# Mutating an antibody Fv against a Pseudovibrio acetyltransferase

The starting design was an antibody Fv set against a largely helical face of a GNAT family acetyltransferase from Pseudovibrio. All structures and binding effects described here were computed, and none was measured.

Target sequence: MDIVEFAPEHMEHLLDIWLKASVQAHDFIPSSFWEGMLPAMQDTYLPAARTWVALDNGQPQGFVSLVEDNLAALFVSPDQQGKGIGRLLMSRAKAQSKRLQLTVYKENVSAYGFYLAQGFSVLNEQSDPHTGHPELLMEWVGD

Starting design: VH: QVQLQESGPGLVKPSETLSLTCTVSGSINFLDAFHWVRQPPGKGLEGLGVILDEWASKYNSALMSRVTISKDNSKSQVSLKMSSLTAADTAVYYCARHDASIKTVVWGQGTTVTVSS VL: DIQMTQSPSSLSASLGDRVTISCSASQGVSKYVNWYQQKPDGTVKLLIYYANKLQSGVPSRFSGSGSGTDYTLTISSLQPEDIATYYCQQYFKLPGTFGGGTKLEIK

In silico complex, binder last:
Amino acid sequence: MDIVEFAPEHMEHLLDIWLKASVQAHDFIPSSFWEGMLPAMQDTYLPAARTWVALDNGQPQGFVSLVEDNLAALFVSPDQQGKGIGRLLMSRAKAQSKRLQLTVYKENVSAYGFYLAQGFSVLNEQSDPHTGHPELLMEWVGD
Amino acid sequence: QVQLQESGPGLVKPSETLSLTCTVSGSINFLDAFHWVRQPPGKGLEGLGVILDEWASKYNSALMSRVTISKDNSKSQVSLKMSSLTAADTAVYYCARHDASIKTVVWGQGTTVTVSS
Amino acid sequence: DIQMTQSPSSLSASLGDRVTISCSASQGVSKYVNWYQQKPDGTVKLLIYYANKLQSGVPSRFSGSGSGTDYTLTISSLQPEDIATYYCQQYFKLPGTFGGGTKLEIK
């Protein structure tokens, strides 16, 4: 498993991973919400981020994206979850910054538990203005 | 039809901070990306930065220490602040809205800023 | 940052001519290229997005092509209202960067 910087040839695969993982993790939100975000993911969010891709035999399995100190995305292909790929991607993100912040839906119990295990702590709870669902603002501080 | 209107001072002094506002007709969609672009007299277009959401902005690497872009959804406004002005910052300043869902990029009319003592 | 090298910097052509403007990126941009028209009054409009897709309301005489690092805007039959400066922009890495522009004049 290699962690490499995002390159143009990865775009289609990353969008597929992002959509499938987002829909799977957020059964409390209609899939149409995530489908509606695809154009912005493709045209603005991924172009604005610094992204690393986990490759297995040249095939993308997951990715992590940073915008400044914001961990904007961390996604692993649904069929590759539970294999430690998320931890490898998080380790790469922590190497880039002394501090990371993120938001996660409170109802996404699995992701919340993962971030706690990675050393993040909750700073605040708020309502996501876009979906109305509760979300947690979390922070990790390195040494 | 979406309209963008830049506003701000026409004349500012060197070393001061420029503040520009882009007013968007209607409400701002959280998926919209907003760009600031400038054009010095007789020169080409230069991107200054983009804001996607309150936590996601990116700046031209040559200017990032002096430029801040912010967004106020309740006022349908996007703002540019640029510190430590010099005569080289004299330009027409444009805002532009990228709506990825319908694949449009709409530009404002631009506002002229002159930096002179 | 990704540099966009646009050529020619200026161009004079006759009505009805086929006009071609080129852009070269310093690295691959995966067709994330827009073409803009800036009229003499400063008004800027999007003509082509994603290298080859025509924006709604833009005349069909405009077209775009290219892949990798090399991209082209073509006007198939030049009209009087096409007097403008044309810019390419990459948006594969934000904030997008622009080519130097091509000032198009009618001979």

Residues are numbered sequentially along each chain, without an antibody numbering scheme. The heavy-chain loops covered the target from F33 to A48 and reached its N70 and H130, with heavy-chain K103 forming a salt bridge to target D43. The light chain met the target at F6, P8 and M11 and between Q42 and A48.

## Round 1: heavy-chain E54L

Heavy-chain E54, in CDR-H2, had no consistent contact with the target. Replacing it with leucine was predicted to be harmless but no improvement, so the start remained the working design.

L54 lay against target M37, Y45 and H130, with a backbone hydrogen bond to Y45, and heavy-chain W55 gained nonpolar contacts. Heavy-chain K58 lost target A48, but the contacts do not clearly explain the lack of benefit.

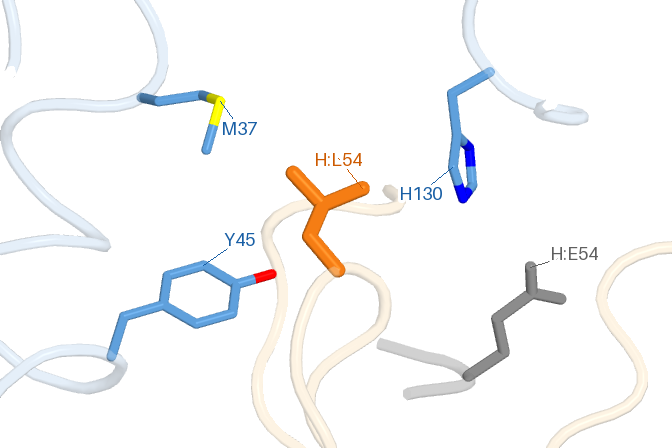
Heavy-chain E54L near target M37, Y45 and H130, with the old binder overlaid on the new pose, the old side chain gray, the new one orange and target residues blue. Here and below, any dashes link polar atoms that lie close in one sampled model; a bond that most other predictions lack is treated as absent in the text.

## Round 2: heavy-chain W55I

Heavy-chain W55 rested on target N70. With isoleucine there, predicted affinity held about level, and the mutation was not kept.

I55 touched the same residue, suggesting that this contact did not require a large aromatic ring.

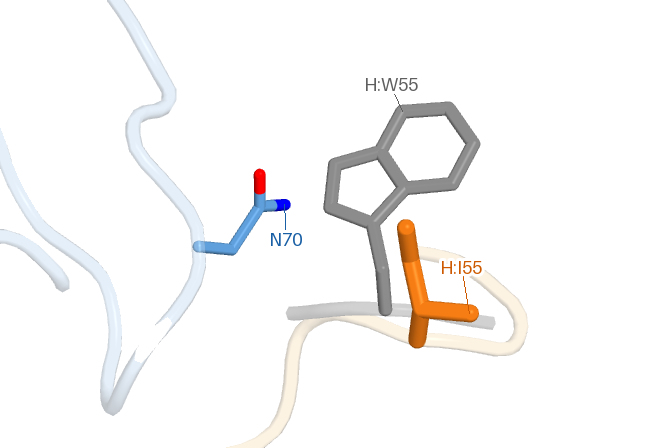
Heavy-chain W55I beside target N70.

## Round 3: heavy-chain L52P

Proline replaced heavy-chain L52, which sat against target T44, Y45 and A48. The variant was far less likely to bind, by the model, and was discarded.

It could not be placed reliably on the target. Proline lacks leucine's reach and a backbone NH, so it may have both removed packing and distorted CDR-H2.

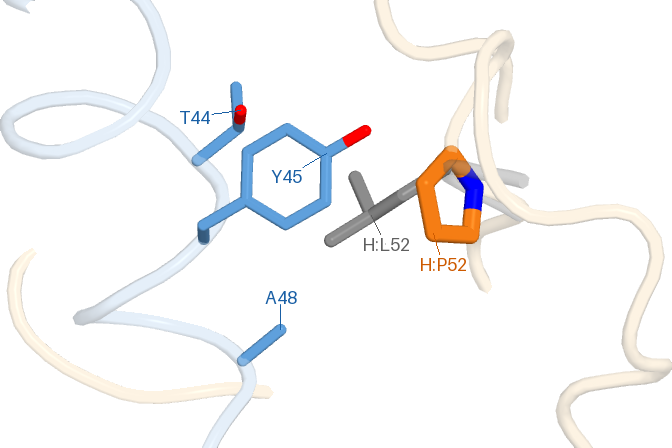
Heavy-chain L52P, overlaid on the earlier pose, with target T44, Y45 and A48.

## Round 4: heavy-chain A33G

Heavy-chain A33, in CDR-H1, pressed its methyl group against target T44. The glycine variant underperformed badly in silico and was dropped.

No dependable pose emerged. Removing the methyl probably left a gap and made the loop more flexible.

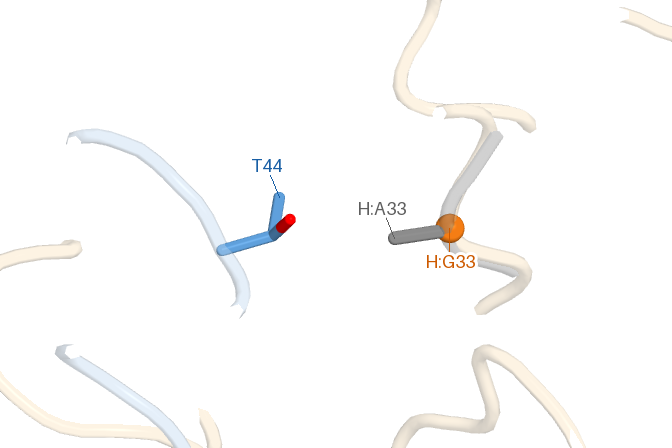
Heavy-chain A33G, overlaid on the earlier pose, with target T44.

## Round 5: heavy-chain A56P

Heavy-chain A56 only grazed target V67. Proline here was predicted to stabilize the complex, and this variant became the working design.

P56 packed against target V67 and E68. Nearby, heavy-chain D53 and W55 settled onto target Y45, and D53 gained a hydrogen bond to target H130. The ring may have filled a small space while holding CDR-H2 in a suitable shape.

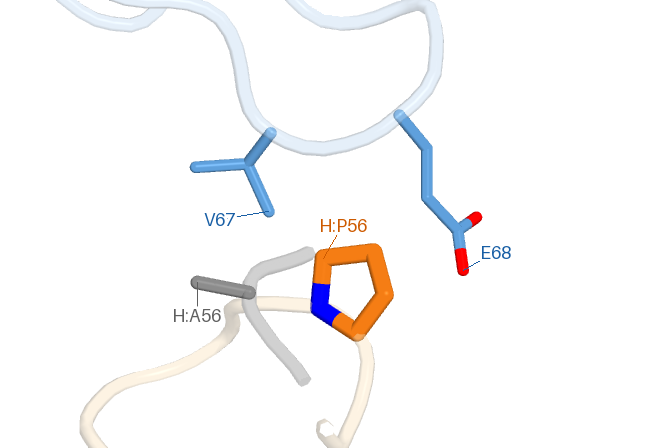
Heavy-chain A56P beside target V67 and E68.

## Round 6: heavy-chain D53E and W55Y

Heavy-chain D53, now hydrogen-bonded to target Y45 and H130, became glutamate. Heavy-chain W55, now touching target Y45, A48, A49, V67 and A72, became tyrosine. Predicted affinity fell, and neither mutation was retained.

E53 had a backbone hydrogen bond to Y45 but merely packed against H130, which bonded to heavy-chain E54 instead. Y55 gained a hydrogen bond to the A72 backbone but left A48 and A49. Heavy-chain H98 and A100 also lost contacts. The longer acid or the smaller ring could have loosened the fit, but their effects cannot be separated.

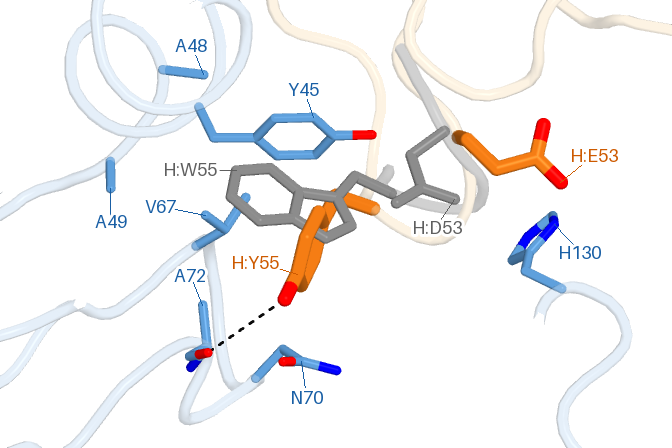
Heavy-chain D53E and W55Y among target Y45, A48, A49, V67, N70, A72 and H130.

## Round 7: heavy-chain L31D

Heavy-chain L31 lay on target M37, A40 and Y45. Changing it to aspartate was predicted to be very harmful, so the working design stood.

The model found no convincing pose. Aspartate presumably left this nonpolar patch uncovered, with no other binder side chain taking over.

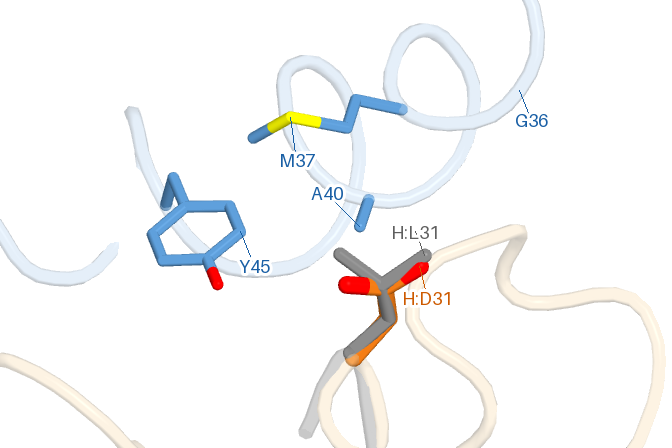
Heavy-chain L31D, overlaid on the earlier pose, with target G36, M37, A40 and Y45.

## Round 8: heavy-chain L52M and light-chain Y32K

Methionine replaced heavy-chain L52, which touched target T44 and Y45. Lysine replaced light-chain Y32, which touched target M11 and Q42 and hydrogen-bonded to the Q42 backbone. Together they were predicted to destabilize the complex severely, and both were rejected.

The Fv shifted, bringing M52 to target F33 and letting K32 hydrogen-bond to the backbone of target V23, H26 and I29. Losing the branched leucine, the flat tyrosine or both may have undone the original fit.

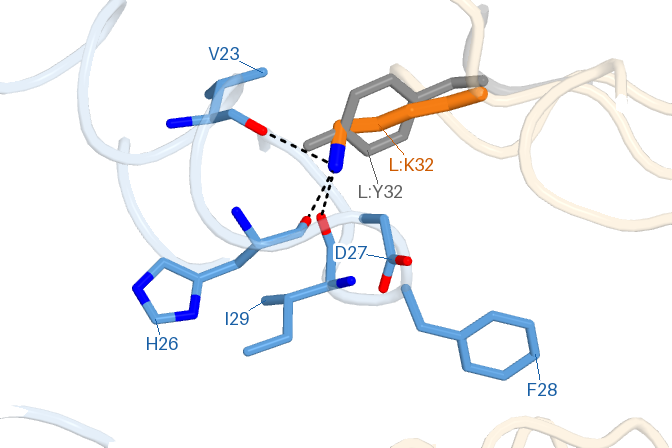
Light-chain Y32K, with the old binder overlaid on the new pose, near target V23, H26, D27, F28 and I29.

## Round 9: heavy-chain P56Y

Heavy-chain P56, resting on target V67 and E68, was changed to tyrosine. Predicted affinity fell sharply, and proline stayed.

Y56 reached target Y45, V67, N70 and A72, but the pose moved. Heavy-chain D53 and W55 lost their packing on Y45, and D53 lost its bond to target H130. Tyrosine probably crowded its neighbors while giving up proline's backbone restraint.

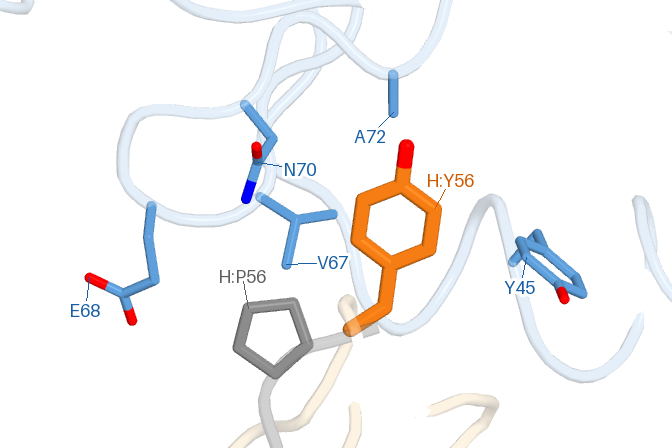
Heavy-chain P56Y among target Y45, V67, E68, N70 and A72.

## Round 10: heavy-chain S101L

Heavy-chain S101, in CDR-H3, made only glancing contact with target P39. A leucine variant underperformed the working design in silico and was set aside.

L101 did pack on P39, and light-chain Y32 gained target P47, but heavy-chain D53 lost its hydrogen bond and packing with target Y45. Extra bulk at this edge may have eased CDR-H2 away from a more valuable contact.

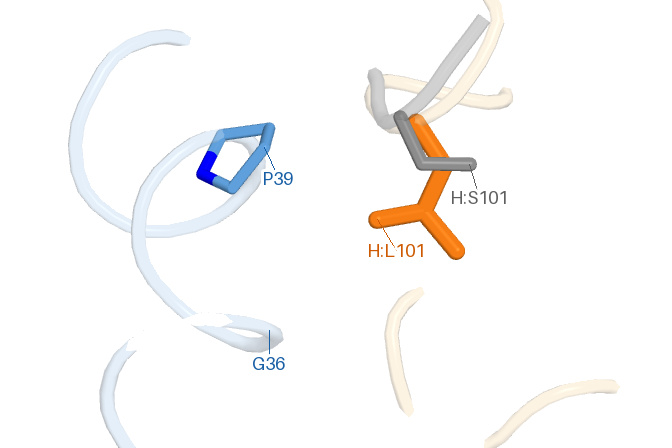
Heavy-chain S101L beside target G36 and P39.

## Round 11: light-chain F92Q

Light-chain F92, in CDR-L3, lay against target F6 and P8. With glutamine in its place, the Fv was much less likely to bind, by the model, and phenylalanine was retained.

The variant's placement was uncertain. A flexible polar amide was probably a poor substitute for an aromatic face against these nonpolar rings.

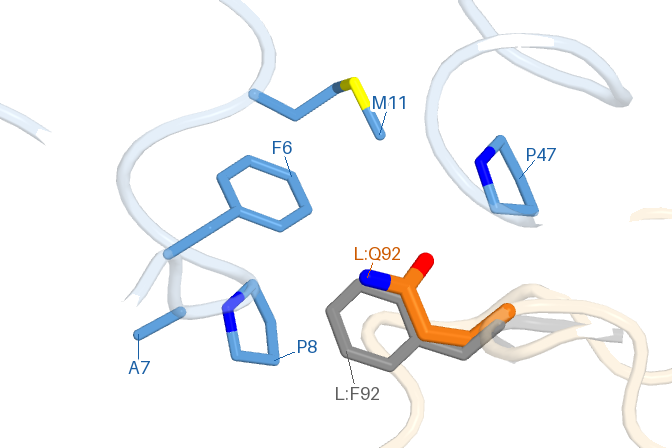
Light-chain F92Q, overlaid on the earlier pose, with target F6, A7, P8, M11 and P47.

## Round 12: heavy-chain L31D and E54L

Two earlier mutations were combined: aspartate for heavy-chain L31, which covered target M37, A40 and Y45, and leucine for heavy-chain E54, which had no consistent contact. The pair outperformed the working design in silico and was carried forward.

D31 touched only M37, while L54 covered target F33, M37 and Y45 and made a backbone hydrogen bond to Y45. Heavy-chain W55 gained target M41 and L46 but left A48. Since L31D alone had been predicted to be very harmful in this same background, L54 probably compensated by taking over the nonpolar patch. It also removed a negative charge that might have repelled D31. E54L alone had been tried only before P56 was present, so whether D31 added anything is unresolved.

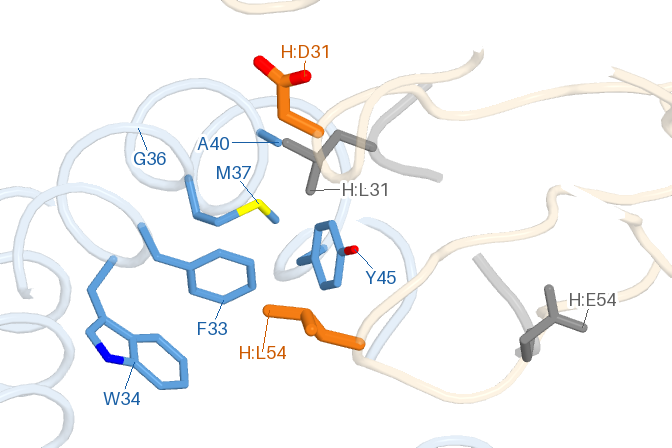
Heavy-chain L31D and E54L among target F33, W34, G36, M37, A40 and Y45.

## Round 13: light-chain S30G

Light-chain S30, in CDR-L1, sat against target P8. Predicted affinity rose with glycine, which joined the working design.

G30 hardly reached P8, but light-chain Y32 gained target M11, heavy-chain H98 gained target T44, and heavy-chain L54 exchanged target F33 for H130. Removing the side chain may have let the Fv settle differently, although contacts were also lost and the balance does not clearly explain the result.

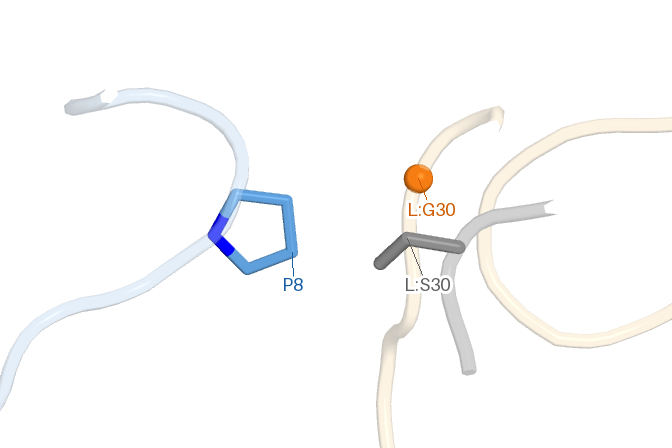
Light-chain S30G beside target P8.

## Round 14: heavy-chain A100M and light-chain G30I

Heavy-chain A100, nestled against target P39, A40 and D43, became methionine, while light-chain G30, just brushing target P8, became isoleucine. The combination was predicted to be strongly harmful and was not adopted.

M100 exchanged D43 for target T44, and I30 packed on P8. Heavy-chain K58 gained a salt bridge to target E68, but heavy-chain H98 lost D43, and light-chain Y32 and F92 lost target M11 and A7, respectively. Either larger side chain could have propped the interface open.

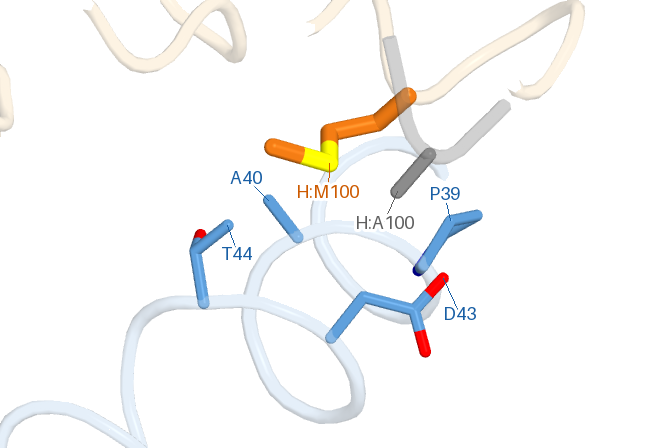
Heavy-chain A100M among target P39, A40, D43 and T44.

## The final design

The best design came from round 13 and carried heavy-chain L31D, E54L and A56P with light-chain S30G. It far outperformed the start in silico, and its interface was modelled with confidence.

Final design: VH: QVQLQESGPGLVKPSETLSLTCTVSGSINFDDAFHWVRQPPGKGLEGLGVILDLWPSKYNSALMSRVTISKDNSKSQVSLKMSSLTAADTAVYYCARHDASIKTVVWGQGTTVTVSS VL: DIQMTQSPSSLSASLGDRVTISCSASQGVGKYVNWYQQKPDGTVKLLIYYANKLQSGVPSRFSGSGSGTDYTLTISSLQPEDIATYYCQQYFKLPGTFGGGTKLEIK

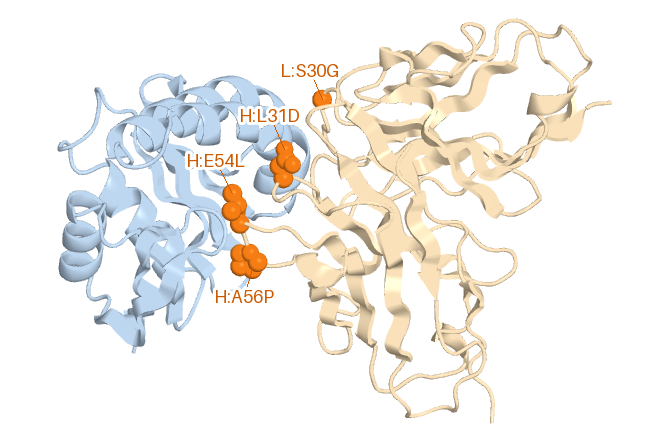
The whole final complex, with the target pale blue, the binder pale orange and side chains that differ from the start as orange spheres.

## What this target wants from a binder

The predictions favor nonpolar cover for target M37 and Y45, supplied by heavy-chain L54 in the final design. Around it, they favor heavy-chain L52 against Y45, D53 hydrogen-bonded to Y45 and H130, and a compact, rigid P56 against target V67. Heavy-chain W55 filled a broad pocket including target M41, L46 and A72, although isoleucine had served equally well in the starting design.

Along the target's central helical stretch, the favored arrangement kept small alanines at heavy-chain 33 and 100, with heavy-chain K103 paired with target D43. On the light-chain side, it had aromatic F92 against target F6 and P8, Y32 against target M11 and Q42, and glycine at position 30. Light-chain L94 also held target P47 through packing and a backbone hydrogen bond, but neither it nor K103 was varied.

The predictions argue against proline at heavy-chain 52, glycine at heavy-chain 33, glutamine at light-chain 92, and aspartate at heavy-chain 31 without leucine at 54. They also disfavor bulky side chains at heavy-chain 56 and 101, where new local contacts came at the expense of the neighboring hold on target Y45.